Q: The target is the replication factor-A protein 1 N-terminal domain-containing protein from Rotaria, possibly just one domain of it. Its sequence is: MHDVFISDRFNMSGQRLTTGALLRYLRGNSSEKAILQVVGIKTIDSKTDDPSVSAKRYRLMLSDGKSTFSSCMLGTQMNQLIEMNSLKENSIVRIDRVMVNAIDKQTGRVMLMLYELEVLQSDSERIGDPVALPLTDIINNGNNNTNRSETNDNNQTSTTTGKKNSC

The starting design, an 82-residue minibinder, is: NLENEDQAWGAIESIRFAIEEGVPNLADSLEDQVAKIRDPEVRELLQELLEAARGKSPEERLRIFREYYRKHLRIMRARAAQ

A model of the two together, with the target as the first chain:
């Protein structure tokens, strides 16, 4: 067994990931400018025969050092970051504008839209050994995740847990 | 404006993800988000998409989505040119 080496949240250049930020984003706390690592990039092509209707999109898997989340879409205004090889696998980014969108009311599944980010470090080694966020963690404790306008829990049915759920 | 464009992109990408993840009733999950879109041309287009996909197989939903995505791109490009 090799000894513990670099911190779970630092790379060799000293970049630190914002641990827990993925869950906070997914629960609706989108104001944080978190530092994350891109641990996967998937090209989504609409397969059109009309070149004037380019529909190329990039789906990212992001890591906060502890967890990963794979349903992140890069805004098309940032496509050139990937196409010019500035943003690539293991790049470190700061997220400047992100929104969470629901995709399935029955399961509570969501996605992240990345509207604005900055590449802090293009080349990096993989930081930590993150694991996928469990869906149960996303849907159970984030009242802000389930409804962006649901924070009105001063009613009679609210309990201590209800108020915690409305965060 | 920029908020309208963010809504429009967020909504159609939510529909794409829902189709790819096999969400069974797209309208139940997404119609409220689509109804809030301020740009009426985009809102009407995506409402049509949700209705066209109703009851369709996963393969057919993807085919329908690609047609509507093409139309959506043309609207968004027209908005950006202004």
């Amino acid at each position: 067994m090799h000894d513990v080496f670099i911190s779970d949240r630092f790379n060799m250049s000293g970049q630190r990931l914002t641990t827990g930020a993925l869950l906070r984003y997914l629960r609706g706390n989108s104001s944080e400018k978190a530092i994350l690592q891109v641990v996967g990039i998937k090209t989504i092509d609409s397969k059109t025969d009309d070149p004037s209707v380019s529909a190329k999109r990039y789906r990212l898997m992001l890591s906060d050092g502890k967890s990963t989340f794979s349903s992140c879409m890069l805004g098309t205004q940032m496509n050139q970051l990937i196409e010019m090889n500035s943003l690539k696998e293991n790049s470190i980014v700061r997220i400047d504008r992100v929104m969470v969108n629901a995709i399935d009311k029955q399961t509570g599944r969501v996605m992240l839209m990345l509207y604005e980010l900055e590449v802090l470090q293009s080349d990096s080694e993989r930081i930590g050994d993150p694991v996928a966020l469990p869906l149960t963690d996303i849907i159970n404790n984030g009242n802000n995740n389930t409804n962006r306008s649901e924070t009105n829990d001063n009613n009679q049915t609210s309990t201590t847990t209800g108020k915690k759920n409305s965060c | 404006n920029l908020e309208n464009e963010d809504q429009a992109w967020g909504a159609i990408e939510s529909i794409r993800f829902a189709i790819e993840e096999g969400v069974p009733n797209l309208a139940d999950s997404l119609e409220d988000q689509v109804a809030k879109i301020r740009d009426p041309e985009v809102r009407e287009l995506l409402q049509e998409l949700l209705e066209a996909a109703r009851g369709k197989s996963p393969e057919e939903r993807l085919r329908i989505f690609r047609e509507y995505y093409r139309k959506h791109l043309r609207i968004m490009r027209a908005r950006a040119a202004q």

Where do they meet?

A: The binder's first, second and fourth helices face target strands and loops. There, the target's nonpolar Met73, Ile103, Met111 and Met113 lie among the positively charged Arg57, Arg59, Arg97, Lys105 and Arg109. All structures and binding outcomes here are computer predictions, not measurements.

Q: Is the design with binder mutations Leu2→Ile and Ser14→Ala predicted to bind better than the start?

A: Yes, an improvement, and it becomes the current lead. In helix 1, Ile2 rests against target Arg97, whereas Leu2 had no lasting contact. Ala14, like the serine, only grazes target Asn101, Ala102, Ile103 and Met111. Losing a hydroxyl may suit this largely nonpolar patch, but either mutation could be responsible.

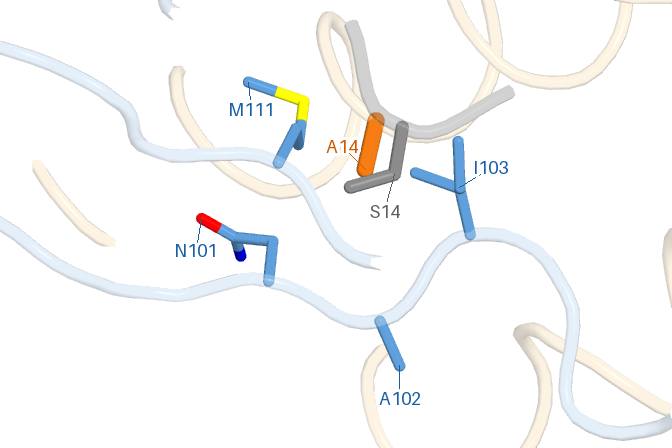
Ser14→Ala beside target Asn101, Ala102, Ile103 and Met111, with the old side chain gray, the new one orange and target residues blue. The close-ups each come from a single predicted structure, whose polar contacts are dashed; the description keeps to bonds found in a majority of the models.

Q: How would you classify the predicted effect of Glu13→Pro with Ala18→Ile?

A: Strongly detrimental. Glu13 forms a salt bridge with target Arg57 and touches Met113, while Ala18 meets target Ile103. The variant has no reliable placement on the target. Proline could disrupt helix 1 as well as remove the charge, and isoleucine could crowd the interface.

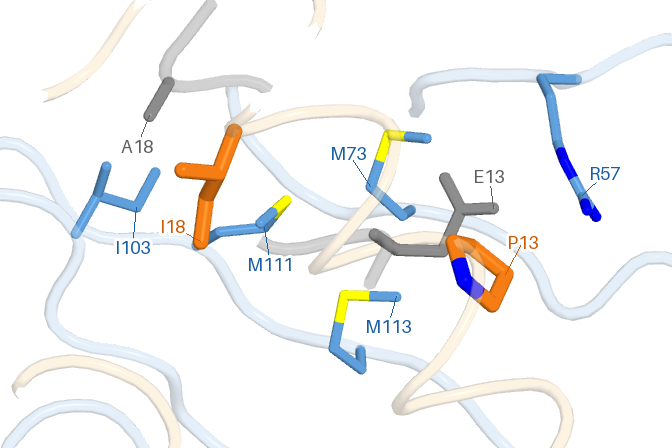
Glu13→Pro and Ala18→Ile with target Arg57, Met73, Ile103, Met111 and Met113.

Q: What is the expected outcome of Glu21→Ile with Arg77→Lys?

A: Probably weaker binding. Position 21 trades salt bridges with target Arg59 and Arg109 for nonpolar contact with Ile103 and Arg109. In helix 4, Lys77 loses the arginine's hydrogen bond to the backbone of target Ser52. Their separate costs are unknown.

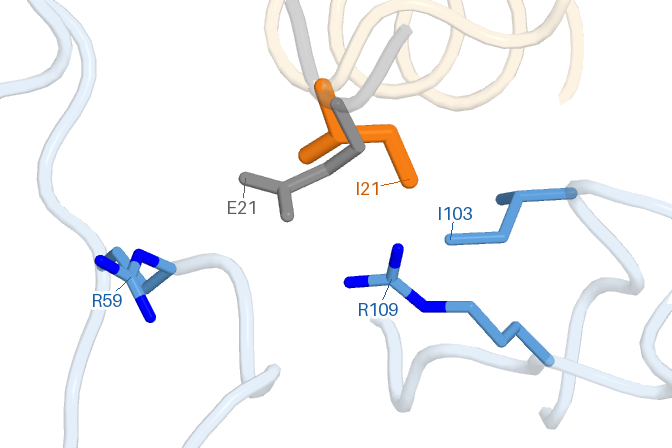
Glu21→Ile with target Arg59, Ile103 and Arg109.

Q: Does Leu62→Asn improve predicted binding?

A: No, it is about the same, and the current lead stays. Neither side chain at this helix 4 position keeps contact with the target, which may explain the tolerance.

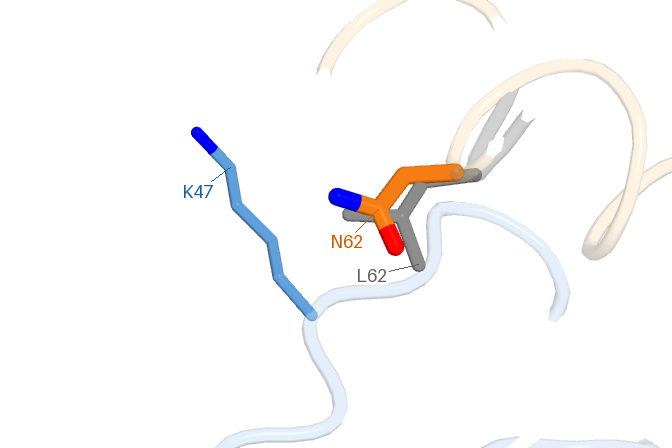
Leu62→Asn with target Lys47.

Q: Is Leu30→Trp predicted to be enhancing, neutral or detrimental?

A: Detrimental, by a wide margin. Leu30, in helix 2, brushes target Ala102 and Ile103, and tryptophan adds only a glancing contact with Asn101. Its double ring may be too bulky here, though the contacts do not establish that.

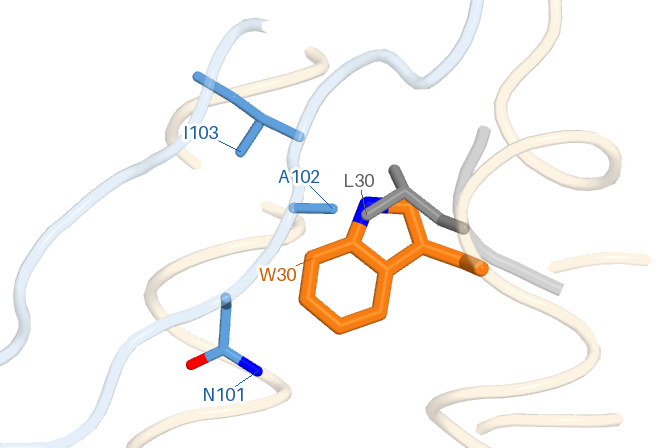
Leu30→Trp with target Asn101, Ala102 and Ile103.

Q: What should we expect from Leu30→His with Leu73→Glu?

A: Probably improved binding, and both mutations enter the current lead. His30 lies against target Ile103 and hydrogen-bonds to its backbone, which leucine's side chain cannot do. In helix 4, Glu73 gives up the leucine's faint contact with target Val53. The new hydrogen bond is a plausible cause, but the binder also shifts and neither mutation is isolated.

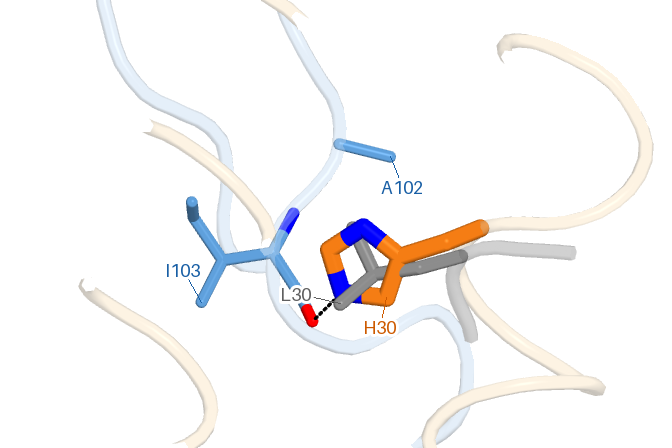
Leu30→His with target Ala102 and Ile103.

Q: Does Ala18→Thr represent a predicted improvement?

A: No, a large regression. Ala18 now only skims target Ile103, and threonine adds a hydrogen bond to that residue's backbone. However, the binder shifts, losing contacts from its Trp9 to target Tyr115 and its Arg16 to target Thr48. A branched side chain may not fit here without displacing helix 1.

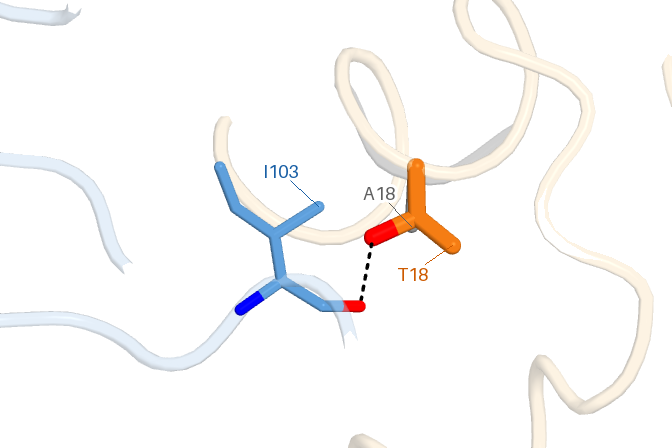
Ala18→Thr with target Ile103.

Q: How does Arg16→Gly affect modelled affinity?

A: It enhances it, and Gly16 joins the current lead. Arg16, in helix 1, hydrogen-bonds to target Thr48 and pairs with Asp49, but also sits near the positive Arg57. Glycine only just reaches Arg57. The binder repositions, bringing its Ala14 against target Met111 and its Phe17 against Ser71 and Met73. Reduced repulsion and a closer fit may outweigh the lost bonds.

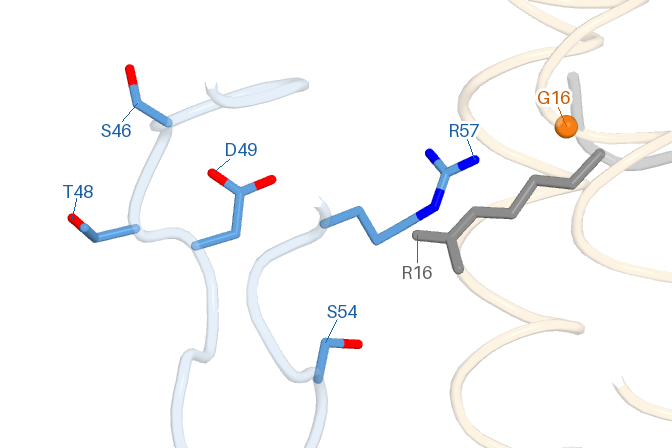
Arg16→Gly with target Ser46, Thr48, Asp49, Ser54 and Arg57.

Q: What is the expected binding outcome of Phe65→Val?

A: Probably much weaker binding. Phe65, in helix 4, leans on target Arg57, while valine makes no lasting contact. Binder Arg66 also loses its salt bridge to target Asp45. Aromatic rings pair well with arginine, and valine is probably too short to substitute.

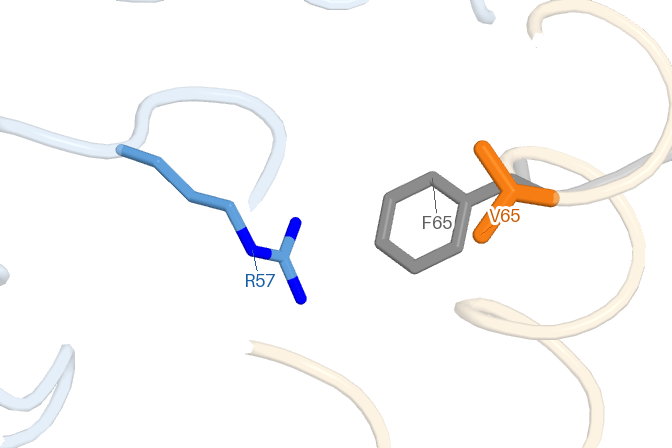
Phe65→Val with target Arg57.

Q: Is Glu21→Arg with Arg70→Tyr predicted to bind better?

A: Neither better nor worse, so neither mutation is kept. Arg21 loses the salt bridges to target Arg59 and Arg109 and puts a positive charge near the latter. Tyr70, in helix 4, touches target Val53 as the arginine did. Either those bridges matter less than they appear to, or the tyrosine compensates.

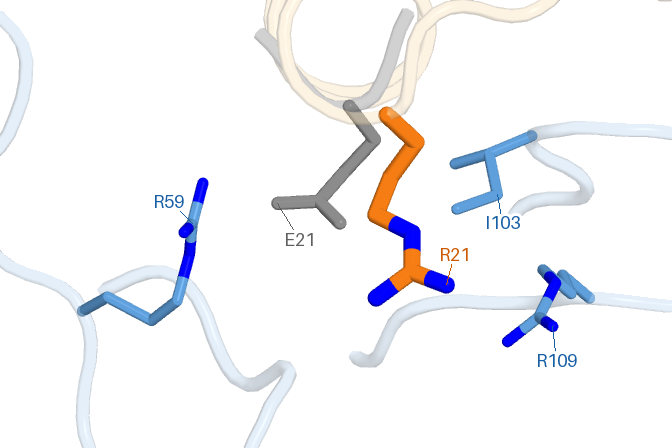
Glu21→Arg with target Arg59, Ile103 and Arg109.

Q: How would you classify Phe65→Gln for predicted affinity?

A: Strongly detrimental. Glutamine makes only slight contact with target Arg57, and binder Arg66 again loses target Asp45. With polar and small nonpolar replacements both faring poorly, the ring itself seems to matter.

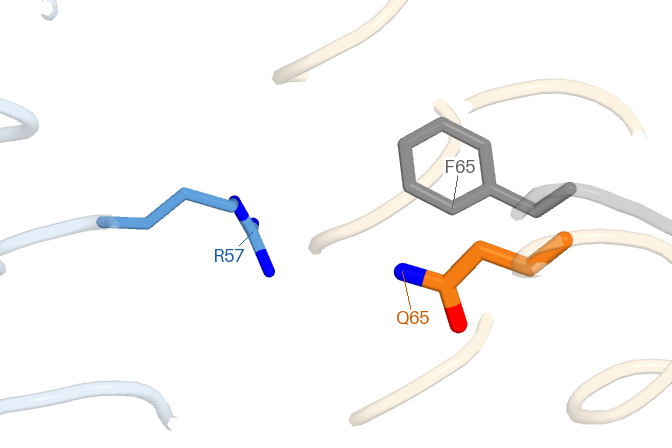
Phe65→Gln with target Arg57.

Q: What is expected of Glu13→Lys with Phe17→Tyr?

A: Probably far weaker binding, with no dependable bound arrangement. Lysine puts a positive charge where Glu13 pairs with target Arg57. Tyrosine adds a hydroxyl to a ring nestled among target Arg59, Ser71, Met73, Ile103 and Met111. Repulsion, crowding or both could be responsible.

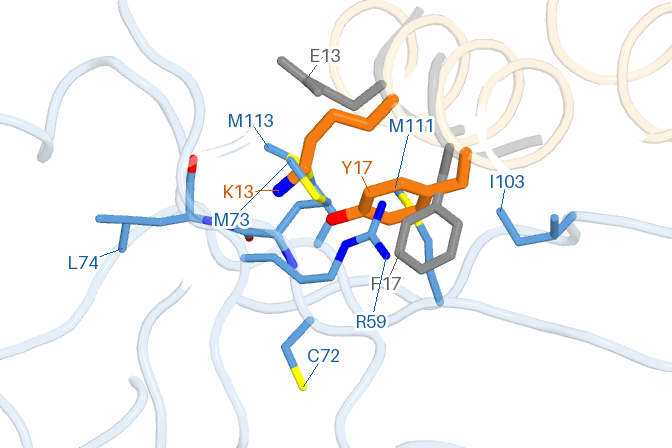
Phe17→Tyr and Glu13→Lys overlaid on the current lead's pose, with target residues including Arg59, Met73, Ile103, Met111 and Met113.

Q: Does Glu13→Trp with Tyr69→Leu improve modelled binding?

A: No, a regression. Trp13 spreads over target Met73, Gly75, Thr76, Met113 and Tyr115, but gives up the Arg57 salt bridge. In helix 4, Leu69 touches target Ser54, whereas the tyrosine lay against Arg57. Both mutations remove a partner of Arg57, which the extra surface apparently cannot make up for.

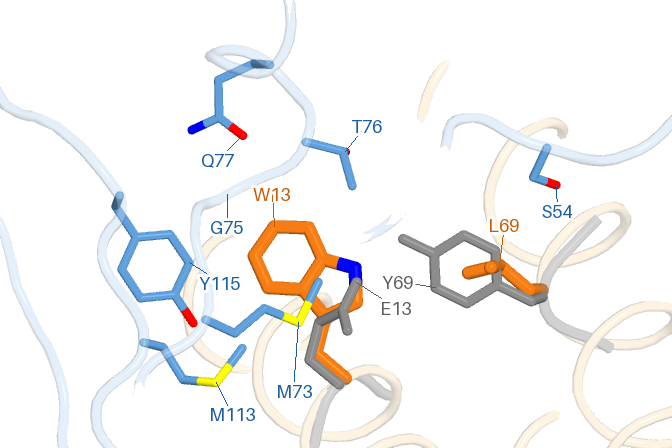
Glu13→Trp and Tyr69→Leu with target residues including Ser54, Met73, Thr76, Met113 and Tyr115.

Q: Is Glu21→Asp with His30→Leu predicted to be enhancing, neutral or detrimental?

A: Sharply detrimental. The shorter Asp21 keeps the salt bridge to target Arg109 but loses Arg59. Leu30 still touches target Ile103, without the backbone hydrogen bond. Since position 21 can lose both bridges in a neutral design, the histidine is the likelier loss, though that is unproven.

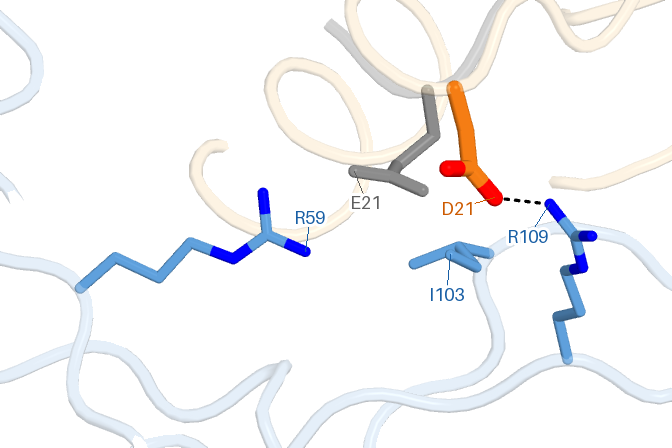
Glu21→Asp with target Arg59, Ile103 and Arg109.

Q: What is the expected outcome of Ala14→Val?

A: Probably greatly diminished binding. Valine keeps alanine's contacts with target Asn101 and Met111 and adds Ile103. Yet salt bridges disappear between binder Glu20 and target Arg59, and between binder Arg66 and target Asp45. The extra bulk may wedge helix 1 out of position.

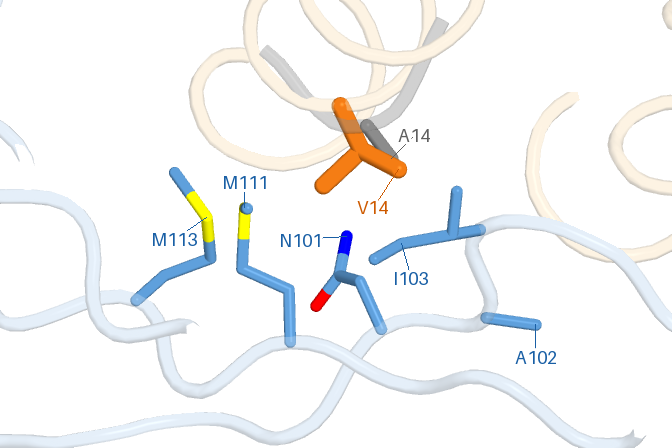
Ala14→Val with target Asn101, Ala102, Ile103, Met111 and Met113.

Q: Is Glu20→Lys a predicted improvement?

A: No, a large regression. Glu20, in helix 1, touches target Ile44 and forms salt bridges with Arg57 and Arg59. Lysine loses these contacts and sits near target Lys47, so charge reversal probably turns attraction into repulsion.

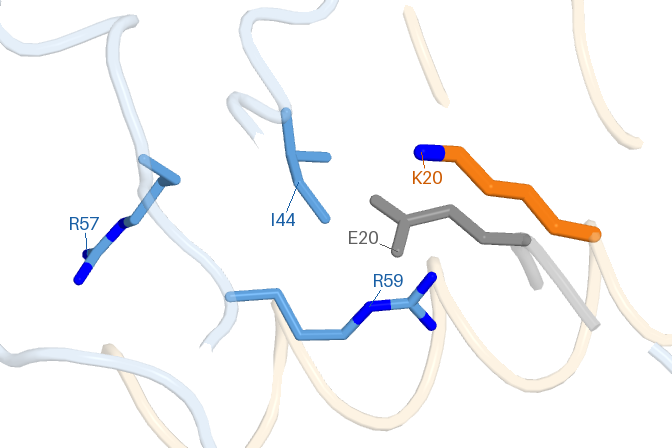
Glu20→Lys with target Ile44, Arg57 and Arg59.

Q: How would you classify the predicted effect of Ile2→Arg with Ala14→Ser?

A: Neutral, and the current lead stands. Like the isoleucine, Arg2 rests on target Arg97, despite their matching charges. Ser14 retains target Asn101 but loses Met111. This suggests that small size matters more at position 14 than the absence of a hydroxyl.

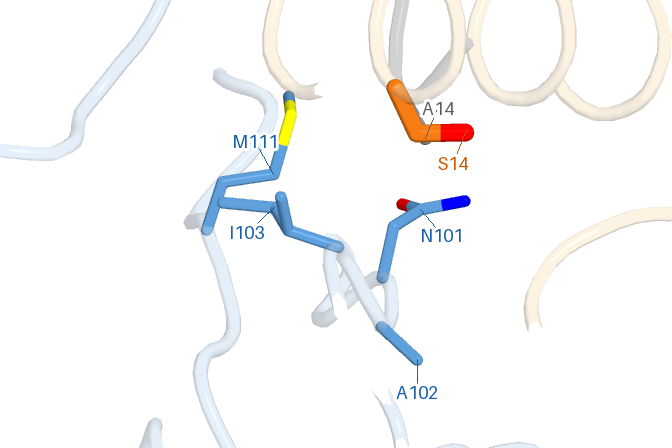
Ala14→Ser with target Asn101, Ala102, Ile103 and Met111.

Q: Which design is best overall?

A: The one carrying Leu2→Ile, Ser14→Ala, Arg16→Gly, Leu30→His and Leu73→Glu. It is predicted to bind far better than the start, with a confidently modelled interface in which Glu73 now hydrogen-bonds to the backbone of target Ala55. Its sequence is: NIENEDQAWGAIEAIGFAIEEGVPNLADSHEDQVAKIRDPEVRELLQELLEAARGKSPEERLRIFREYYRKHERIMRARAAQ

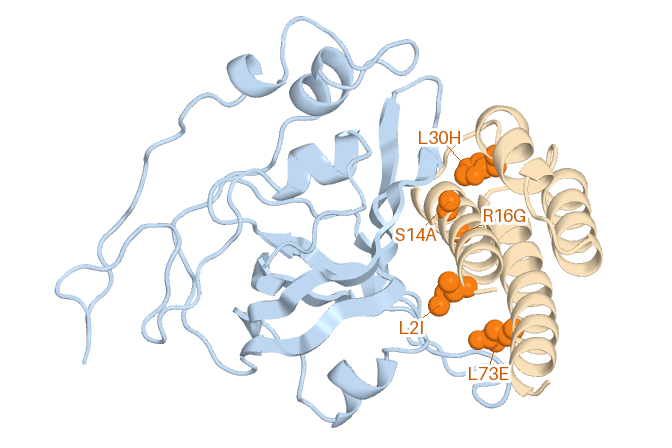
The final complex, with the target pale blue, the binder pale orange and side chains that differ from the start as orange spheres.

Q: What does this target want from a binder?

A: The predictions favor a closely seated first helix, with Phe17 against the target's Met73, Ile103 and Met111. Nearby binder residues do best small: alanine or serine at 14, alanine at 18, and glycine rather than arginine at 16.

They also favor acidic and aromatic partners for the target's arginines. Binder Glu20 pairs with Arg57 and Arg59, while Phe65 lies against Arg57. Glu13 and Tyr69 engage Arg57 too, although they, like Phe17, are only changed alongside other mutations. Binder Asp6 and Asp32 pair with target Arg97 and Lys105 but remain untested. Histidine appears to suit binder position 30, bonding to the target's Ile103 backbone, while 2, 62 and perhaps 21 and 70 seem more permissive.

The predictions argue against branched side chains at 14 and 18, tryptophan at 30, lysine at 20, losing the ring at 65, and probably proline or lysine at 13. An added contact seems to be worth little if it disturbs the rest of the interface.